# Mutational study of a minibinder against a DUF5615 protein

The target was a DUF5615 domain-containing protein from Thauera phenylacetica, or possibly one domain of it.

Target sequence: MKLLLDQNISRRLLGDLEAGFPGASHVQLLGRESATDLELWQLATEQGFAIVTKDVDFLEIQLLRGYPPKIVWLNCGNVSNAELRTRLLANVDAILEALADGDTGVVEID

The starting design was a minibinder of 80 residues: MSEEEYVEIYTILNEPDYEEARKLYLEFIRKLREYRKKNGPGKGKKRKPRRFVIVIIVDGKEYRISMWFNVPVDPEEEKQ

The two are predicted to dock like this:
Amino acid sequence: MKLLLDQNISRRLLGDLEAGFPGASHVQLLGRESATDLELWQLATEQGFAIVTKDVDFLEIQLLRGYPPKIVWLNCGNVSNAELRTRLLANVDAILEALADGDTGVVEID
Amino acid sequence: MSEEEYVEIYTILNEPDYEEARKLYLEFIRKLREYRKKNGPGKGKKRKPRRFVIVIIVDGKEYRISMWFNVPVDPEEEKQ
């Protein structure tokens, strides 16, 4: 499962995430930094991404449309990029297990 | 992940229309955020992933969402 980082998450994290999450990308690298949430939803569905986001907006879309795409929900407040890196890397195995589980649509990272 | 590492929690919302179900789902999410703020990392509590299964029924149609949340464990559960 590939991760797609939302606009509000630093692109600089991609280097740190590659070992745990091969194929991770960012909306800026796909030329979609101005895309609506529904456009990103469609892209993630079509290209096999799970969406990494700080907002609940994708949770609302998933409620209506189901999954895939699955959501990695960053519910940790306004933390530094270094802190966010630490939390994501500490949870690589849990995220991968949740993304592989056919009955799981959201994994929260706090 | 072993069975000892998580517990499934089921919540069912049965509402006459989607907009009301959406409001209740979002309120449930807000309450989980508040709970976690009060019991978050660094509060001296150990945490386990918990699977929440939310079933929303609107006009006979079922929408099913399973989520993983990290929540504090009961001290008795830590002994297992």

The site comprised a target helix bearing V56, L59, E60, L63 and L64, strands bearing W73 and V106 to I109, and neighbouring helices and loops. All structures and outcomes described here came from computation, and none from measurement. Each step mutated the best design so far, termed the template.

## The binder's second helix and strands

In step 1, R33Y+R36Y+R47V was predicted to impair binding. It removed positive charges from the binder's second helix and first strand. Neither the starting design nor the variant could be placed reliably on the target, so no contact explained the decline.

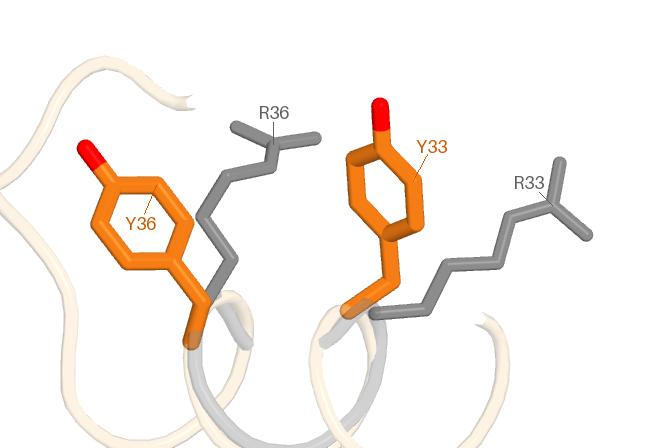
R33Y and R36Y, with the old binder laid onto the new pose, old side chains in gray and new ones in orange; target residues, blue in other close-ups, were too distant to draw. Each close-up shows one of several predicted models, with close polar atoms joined by dashes; the discussion ignores those that don't recur across predictions.

Step 2 introduced R36E+R51N+F69W, and predicted affinity fell. The mutations reversed a helix charge, neutralised a strand charge and enlarged an aromatic ring, but the binding mode remained undefined.

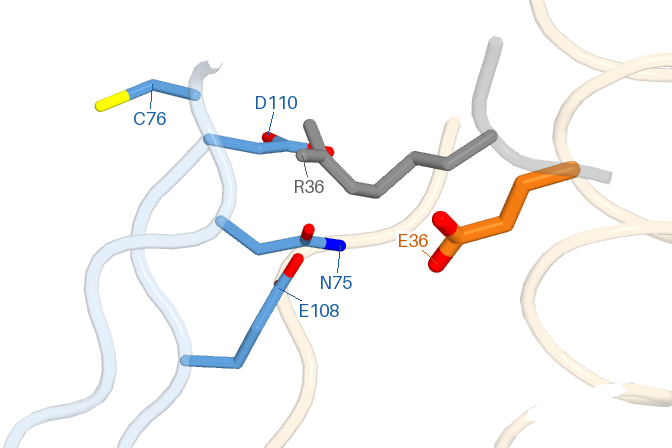
R36E with target N75, C76, E108 and D110.

With R22H+S66A+N70V, in step 3, the design was less likely to bind, by the model. A helix arginine became histidine and the second strand lost polar side chains, again without a dependable complex to interpret.

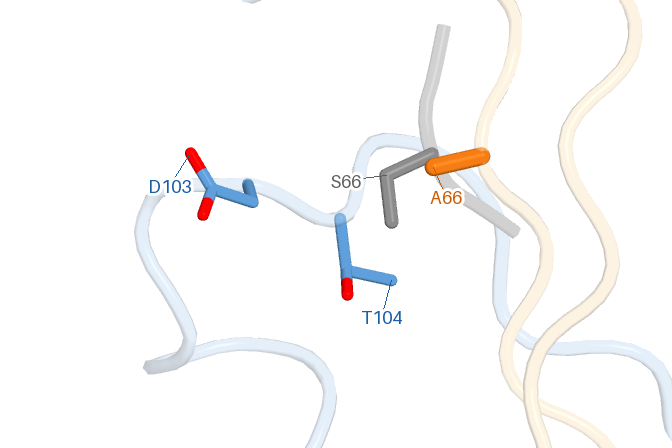
S66A with target D103 and T104.

Y25W+R36Y+M67S lowered predicted affinity in step 4. Aromatic bulk was added to the second helix and hydrophobic surface removed from the second strand, while the binder's placement stayed uncertain.

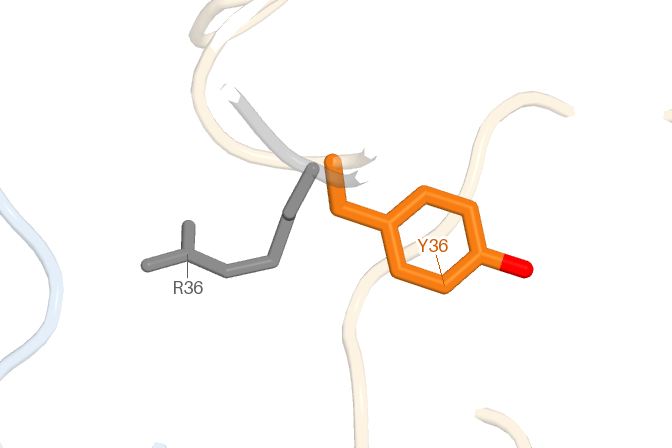
R36Y, with the old binder laid onto the new pose and no target residue near enough to draw.

Step 5, I56G+F69S, left predicted affinity about the same. Each strand lost a large hydrophobic side chain, but no settled interface existed before or after. The starting design remained the template.

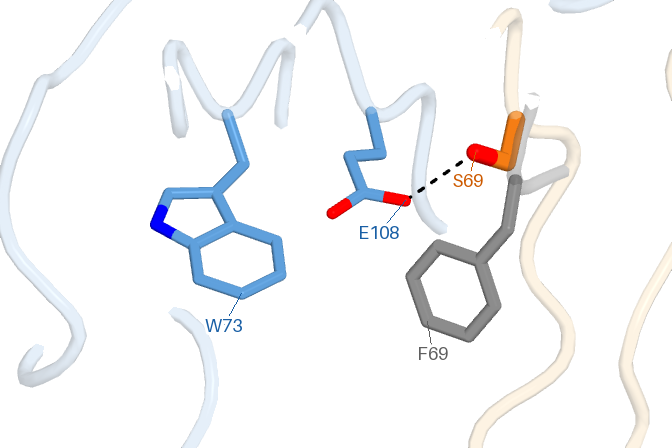
F69S with target W73 and E108.

## The binder's helices and the target's strand edge

In step 6, I9D+Y10E+R51K was predicted to improve binding greatly. The binder now adopted a well-defined pose, in which its D9 formed a salt bridge with target R65 and its K51 another with target D101, while its E10 had no lasting partner. Complementary charges at separate points may have fixed the orientation, although no single mutation could be credited. The variant became the template.

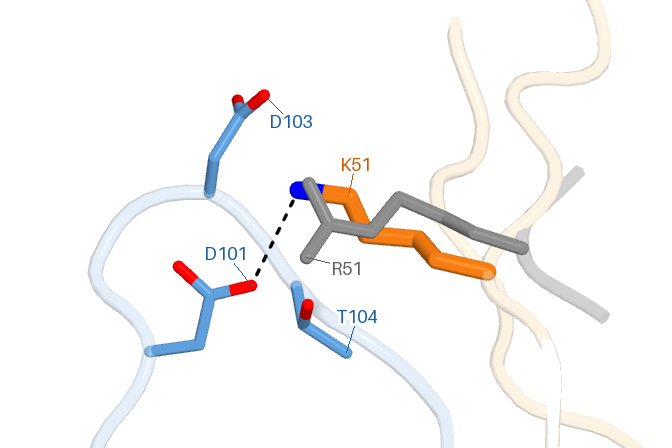
R51K with target D101, D103 and T104.

Step 7 tested Y25P+L26W+W68M, and predicted affinity fell sharply. In the template, Y25 had rested against target L59 and L63, and L26 against target V56 and E60. Binder W68 had covered target E97, A98, T104 and V107, its backbone pairing with target V106 and E108. The variant lost its defined pose. Proline may have distorted the second helix, but its effect was not isolated.

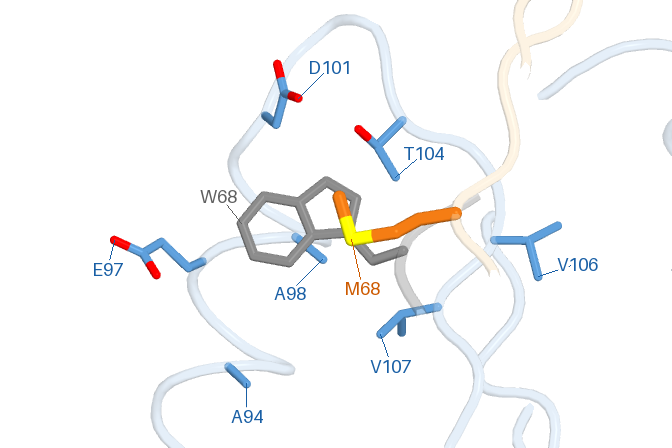
W68M with target residues including E97, A98, T104 and V107.

Y6L+R33I, in step 8, made little difference to predicted binding. Binder position 6 had no stable contact in either form. Binder I33 gave up the arginine's hydrogen bond to the backbone of target K54 but still met target W73, and binder I29 gained contact with target V56. Added packing may have offset the polar loss, and the template was kept.

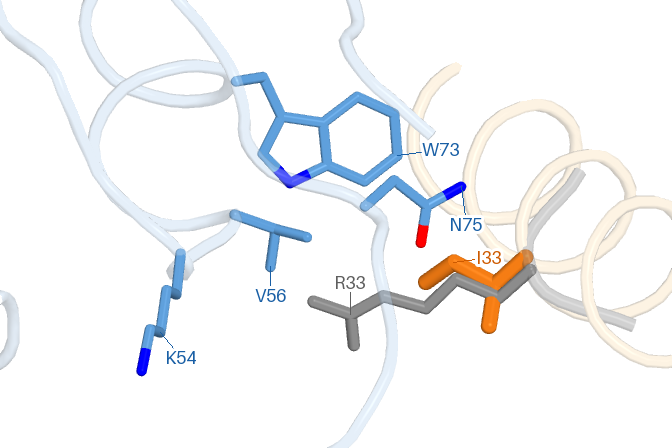
R33I with target K54, V56, W73 and N75.

After E5H+R22F+R36E in step 9, the design was less likely to bind, by the model. Binder F22 spread over target V56, L59, E60 and L63 but could not reproduce the arginine's salt bridge to E60. R36E abolished salt bridges to target E108 and D110, which binder R33 took over, and position 5 stayed unengaged. Binder I12 and Y18 also lost contacts with the target helix. The new packing apparently did not repay these losses.

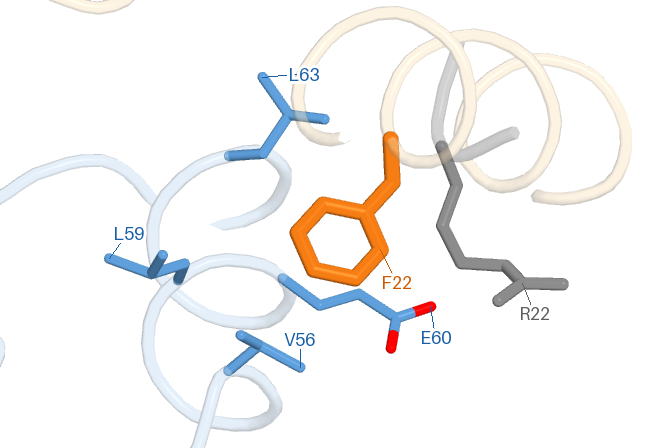
R22F with target V56, L59, E60 and L63.

Step 10, Y6F+L13I+W68E, was predicted to impair binding. It replaced the leucine that had touched target L64 with a β-branched isomer, and the tryptophan beside the target strand with an acid. The variant could not be positioned with confidence, leaving the cause unresolved.

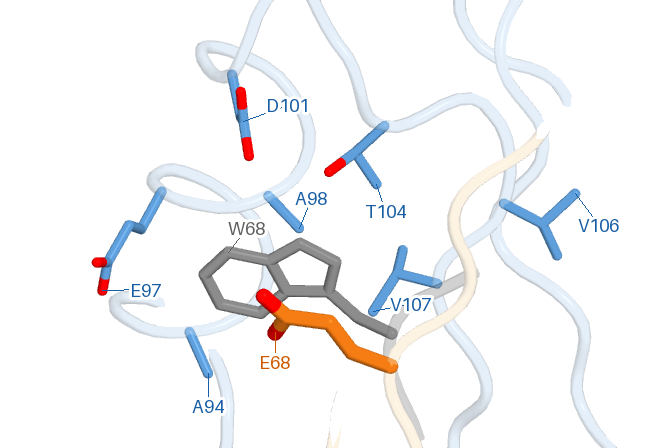
W68E with target residues including E97, A98, D101 and T104.

Step 11 introduced Y25L+K48R+W68E, and predicted affinity rose sharply. Binder L25 preserved the contacts with target L59 and L63, while binder R48 found no steady partner. Binder E68 retained the backbone hydrogen bonds to target V106 and E108, though it packed less widely than tryptophan and lay near the like charge of target D101. Binder I65 newly reached target L59 and V106, and binder L13 reached target L38. The smaller residue at 25 may have allowed closer seating, but this was not tested alone. W68E had now accompanied both a fall and a rise, which suggested that its companion mutations mattered. All three mutations entered the template.

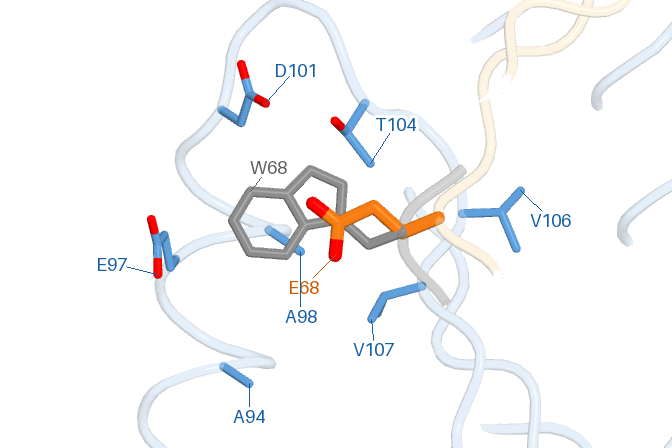
W68E with target residues including D101, T104, V106 and V107.

## The binder's strands and their target neighbours

L25F+Y63F+F69Y lowered predicted affinity in step 12. Binder F25 kept the leucine's partners, and binder F63 touched target L64 as well as L63. Binder Y69 gained a hydrogen bond to target D110 but left target W73, while binder M67 lost target L59. Disturbed hydrophobic packing may have outweighed the added polar contact.

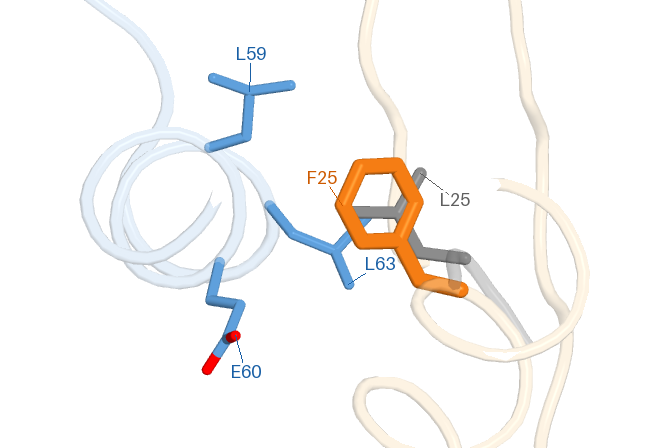
L25F with target L59, E60 and L63.

In step 13, R36H+I56W+F69N made the design far less likely to bind, by the model. Binder H36, shorter and largely uncharged, lost the salt bridges to target E108 and D110. Binder N69 hydrogen-bonded to those acids but surrendered the ring that had met target W73. Binder W56 made fuller contact with target L63, apparently without compensating for the lost charge pairing and aromatic packing.

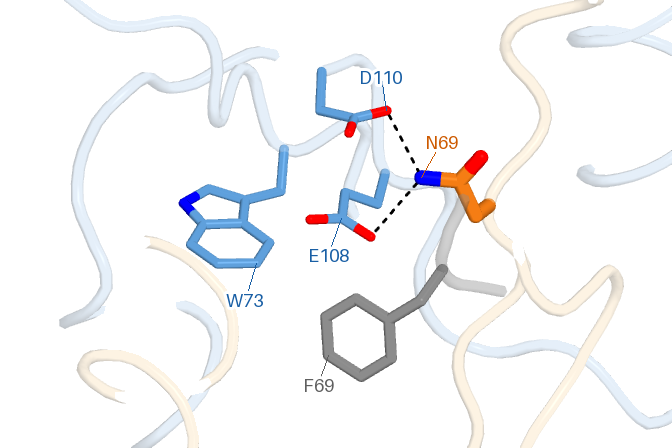
F69N with target W73, E108 and D110.

Step 14, P49W+S66P, was predicted to improve binding. Whereas binder P49 had made no stable contact, W49 lay across target N91, A94, V107, E108 and I109, a surface suited to a broad indole ring. Binder P66 exchanged the serine's hydrogen bond to the backbone of target D103 for packing against target Y67, and backbone pairing with target G105 and V106 persisted. Binder L32 also replaced F69 against target W73. Greater burial plausibly explained the gain, though the mutations were not separated. Both were carried into the template.

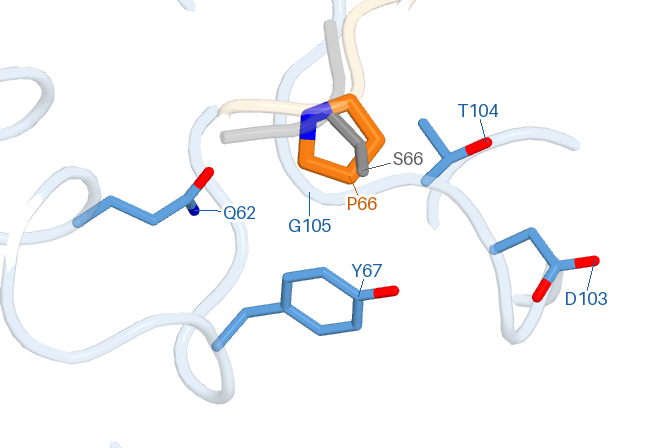
S66P with target Q62, Y67, D103, T104 and G105.

## The target helix and the interface rim

With Y6W+Y18F+I65T, in step 15, predicted affinity fell steeply. Binder Y18 had hydrogen-bonded to the backbone of target E60, presumably through the hydroxyl that phenylalanine lacks. Binder I65 had nestled among target L59, L63 and V106, an unfavourable setting for polar threonine. Either change could have contributed to the loss of a reliable pose, as could the added bulk at position 6.

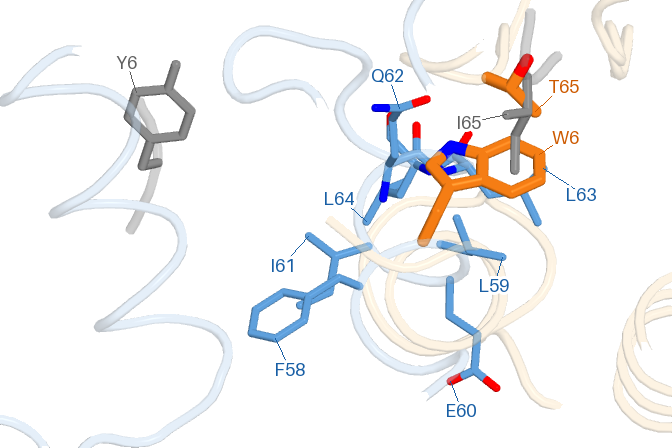
I65T and Y6W with target F58 to L64, the variant laid onto the earlier design's pose.

Step 16 combined L26Y+I56Y+Y63R and was predicted to impair binding severely. Binder Y26 still touched target V56 and added a hydrogen bond to target E60. Binder Y56 bonded to the backbone of target L63, and binder R63 to that of target L63 and L64, replacing its former aromatic packing. Meanwhile binder L32, P41 and W49 lost contact with target W73, D110 and N91, respectively. Larger side chains along the target helix may have shifted the binder.

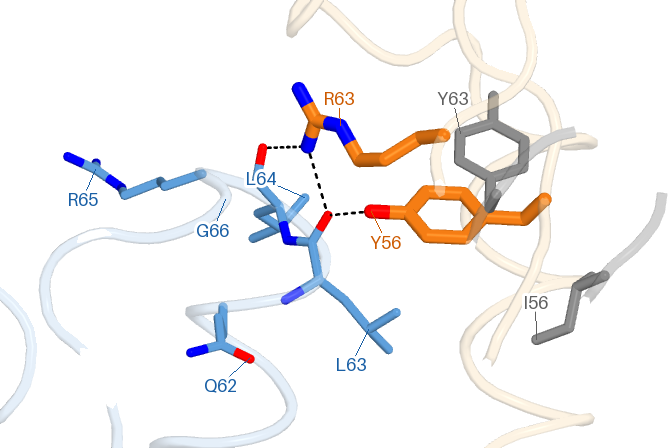
Y63R and I56Y with target Q62 to G66, the old binder laid onto the new pose.

D9L+Y63R, in step 17, left the design much less likely to bind, by the model. Binder D9 had by then only grazed target R65, and L9 made no lasting contact. Binder R63 left target L63 to bond with the backbone of target L64 and lie against target R65 and G66, while binder I12 lost target L64. Arginine seemed a poor substitute for a ring here, although D9L could also have contributed.

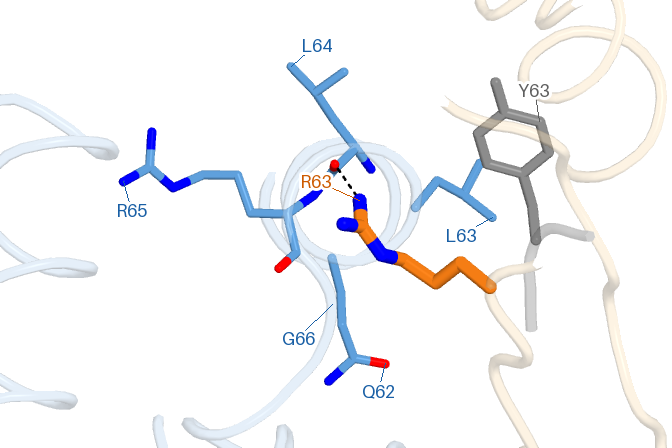
Y63R with target Q62 to G66, the old binder laid onto the new pose.

Step 18 applied L26Y+I56Y, and predicted affinity fell sharply. Binder Y26 again bonded to target E60, while binder Y56 only brushed target L63. Binder Y18 lost its bond to the backbone of target E60, and binder W49 lost target I109. The pair was thus damaging even without Y63R, perhaps through crowding, though these modest contact changes did not fully explain so large a fall.

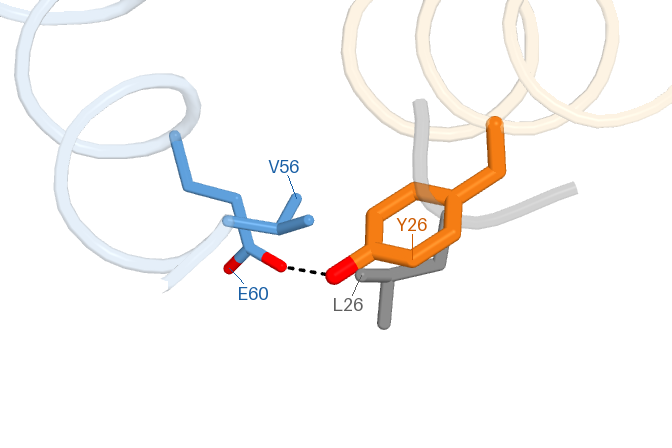
L26Y with target V56 and E60.

In step 19, L13I+P41R+K43E left predicted binding essentially unchanged. Binder I13 lost the leucine's contact with target L64. Binder R41 added a hydrogen bond to the backbone of target D110 but approached the like charge of target R87, and binder position 43 remained unengaged. Gains and losses may have cancelled, and the template was retained.

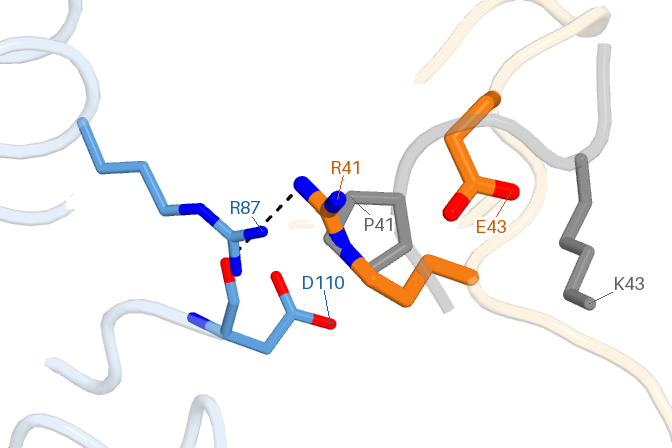
P41R and K43E with target R87 and D110, the old binder laid onto the new pose.

## The interface as a whole

The best design was the template from step 14, carrying I9D+Y10E+Y25L+K48R+P49W+R51K+S66P+W68E. It had a confidently modelled interface and far higher predicted affinity than the starting design.

Final sequence: MSEEEYVEDETILNEPDYEEARKLLLEFIRKLREYRKKNGPGKGKKRRWRKFVIVIIVDGKEYRIPMEFNVPVDPEEEKQ

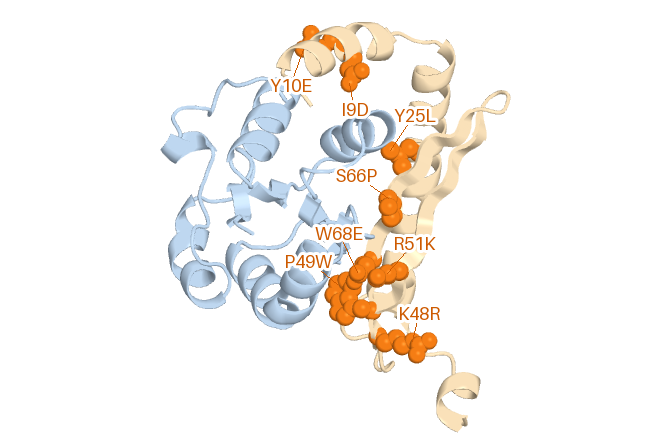
The final complex, with the target in pale blue, the binder in pale orange and side chains differing from the start as orange spheres.

The predictions favoured a binder that paired a strand with the target's strand edge and covered the adjacent hydrophobic surface. Binder positions 66 and 68 supplied backbone hydrogen bonds to target G105, V106 and E108, and each did so with more than one side chain. Medium-sized nonpolar residues at binder positions 25, 26, 29, 32, 65 and 67 covered target V56, L59, L63, W73 and V106, while binder I12 and L13 met target L64. Aromatic rings suited the margins, with binder Y18 and Y63 against the target helix, W49 between target A94 and I109, and F69 on target E108. Positive side chains matched the surrounding acids: binder R22 for target E60, R36 for target E108 and D110, R47 for target D110, and K51 for target D101.

The predictions disfavoured variants with proline or large rings at binder position 25, large rings at 26, threonine at 65, arginine at 63, or no arginine at 22 or 36. Because these mutations always came in combinations, each preference remained an inference. Overall, the predictions favoured preserving close packing and charge pairing over adding hydrogen bonds at their expense.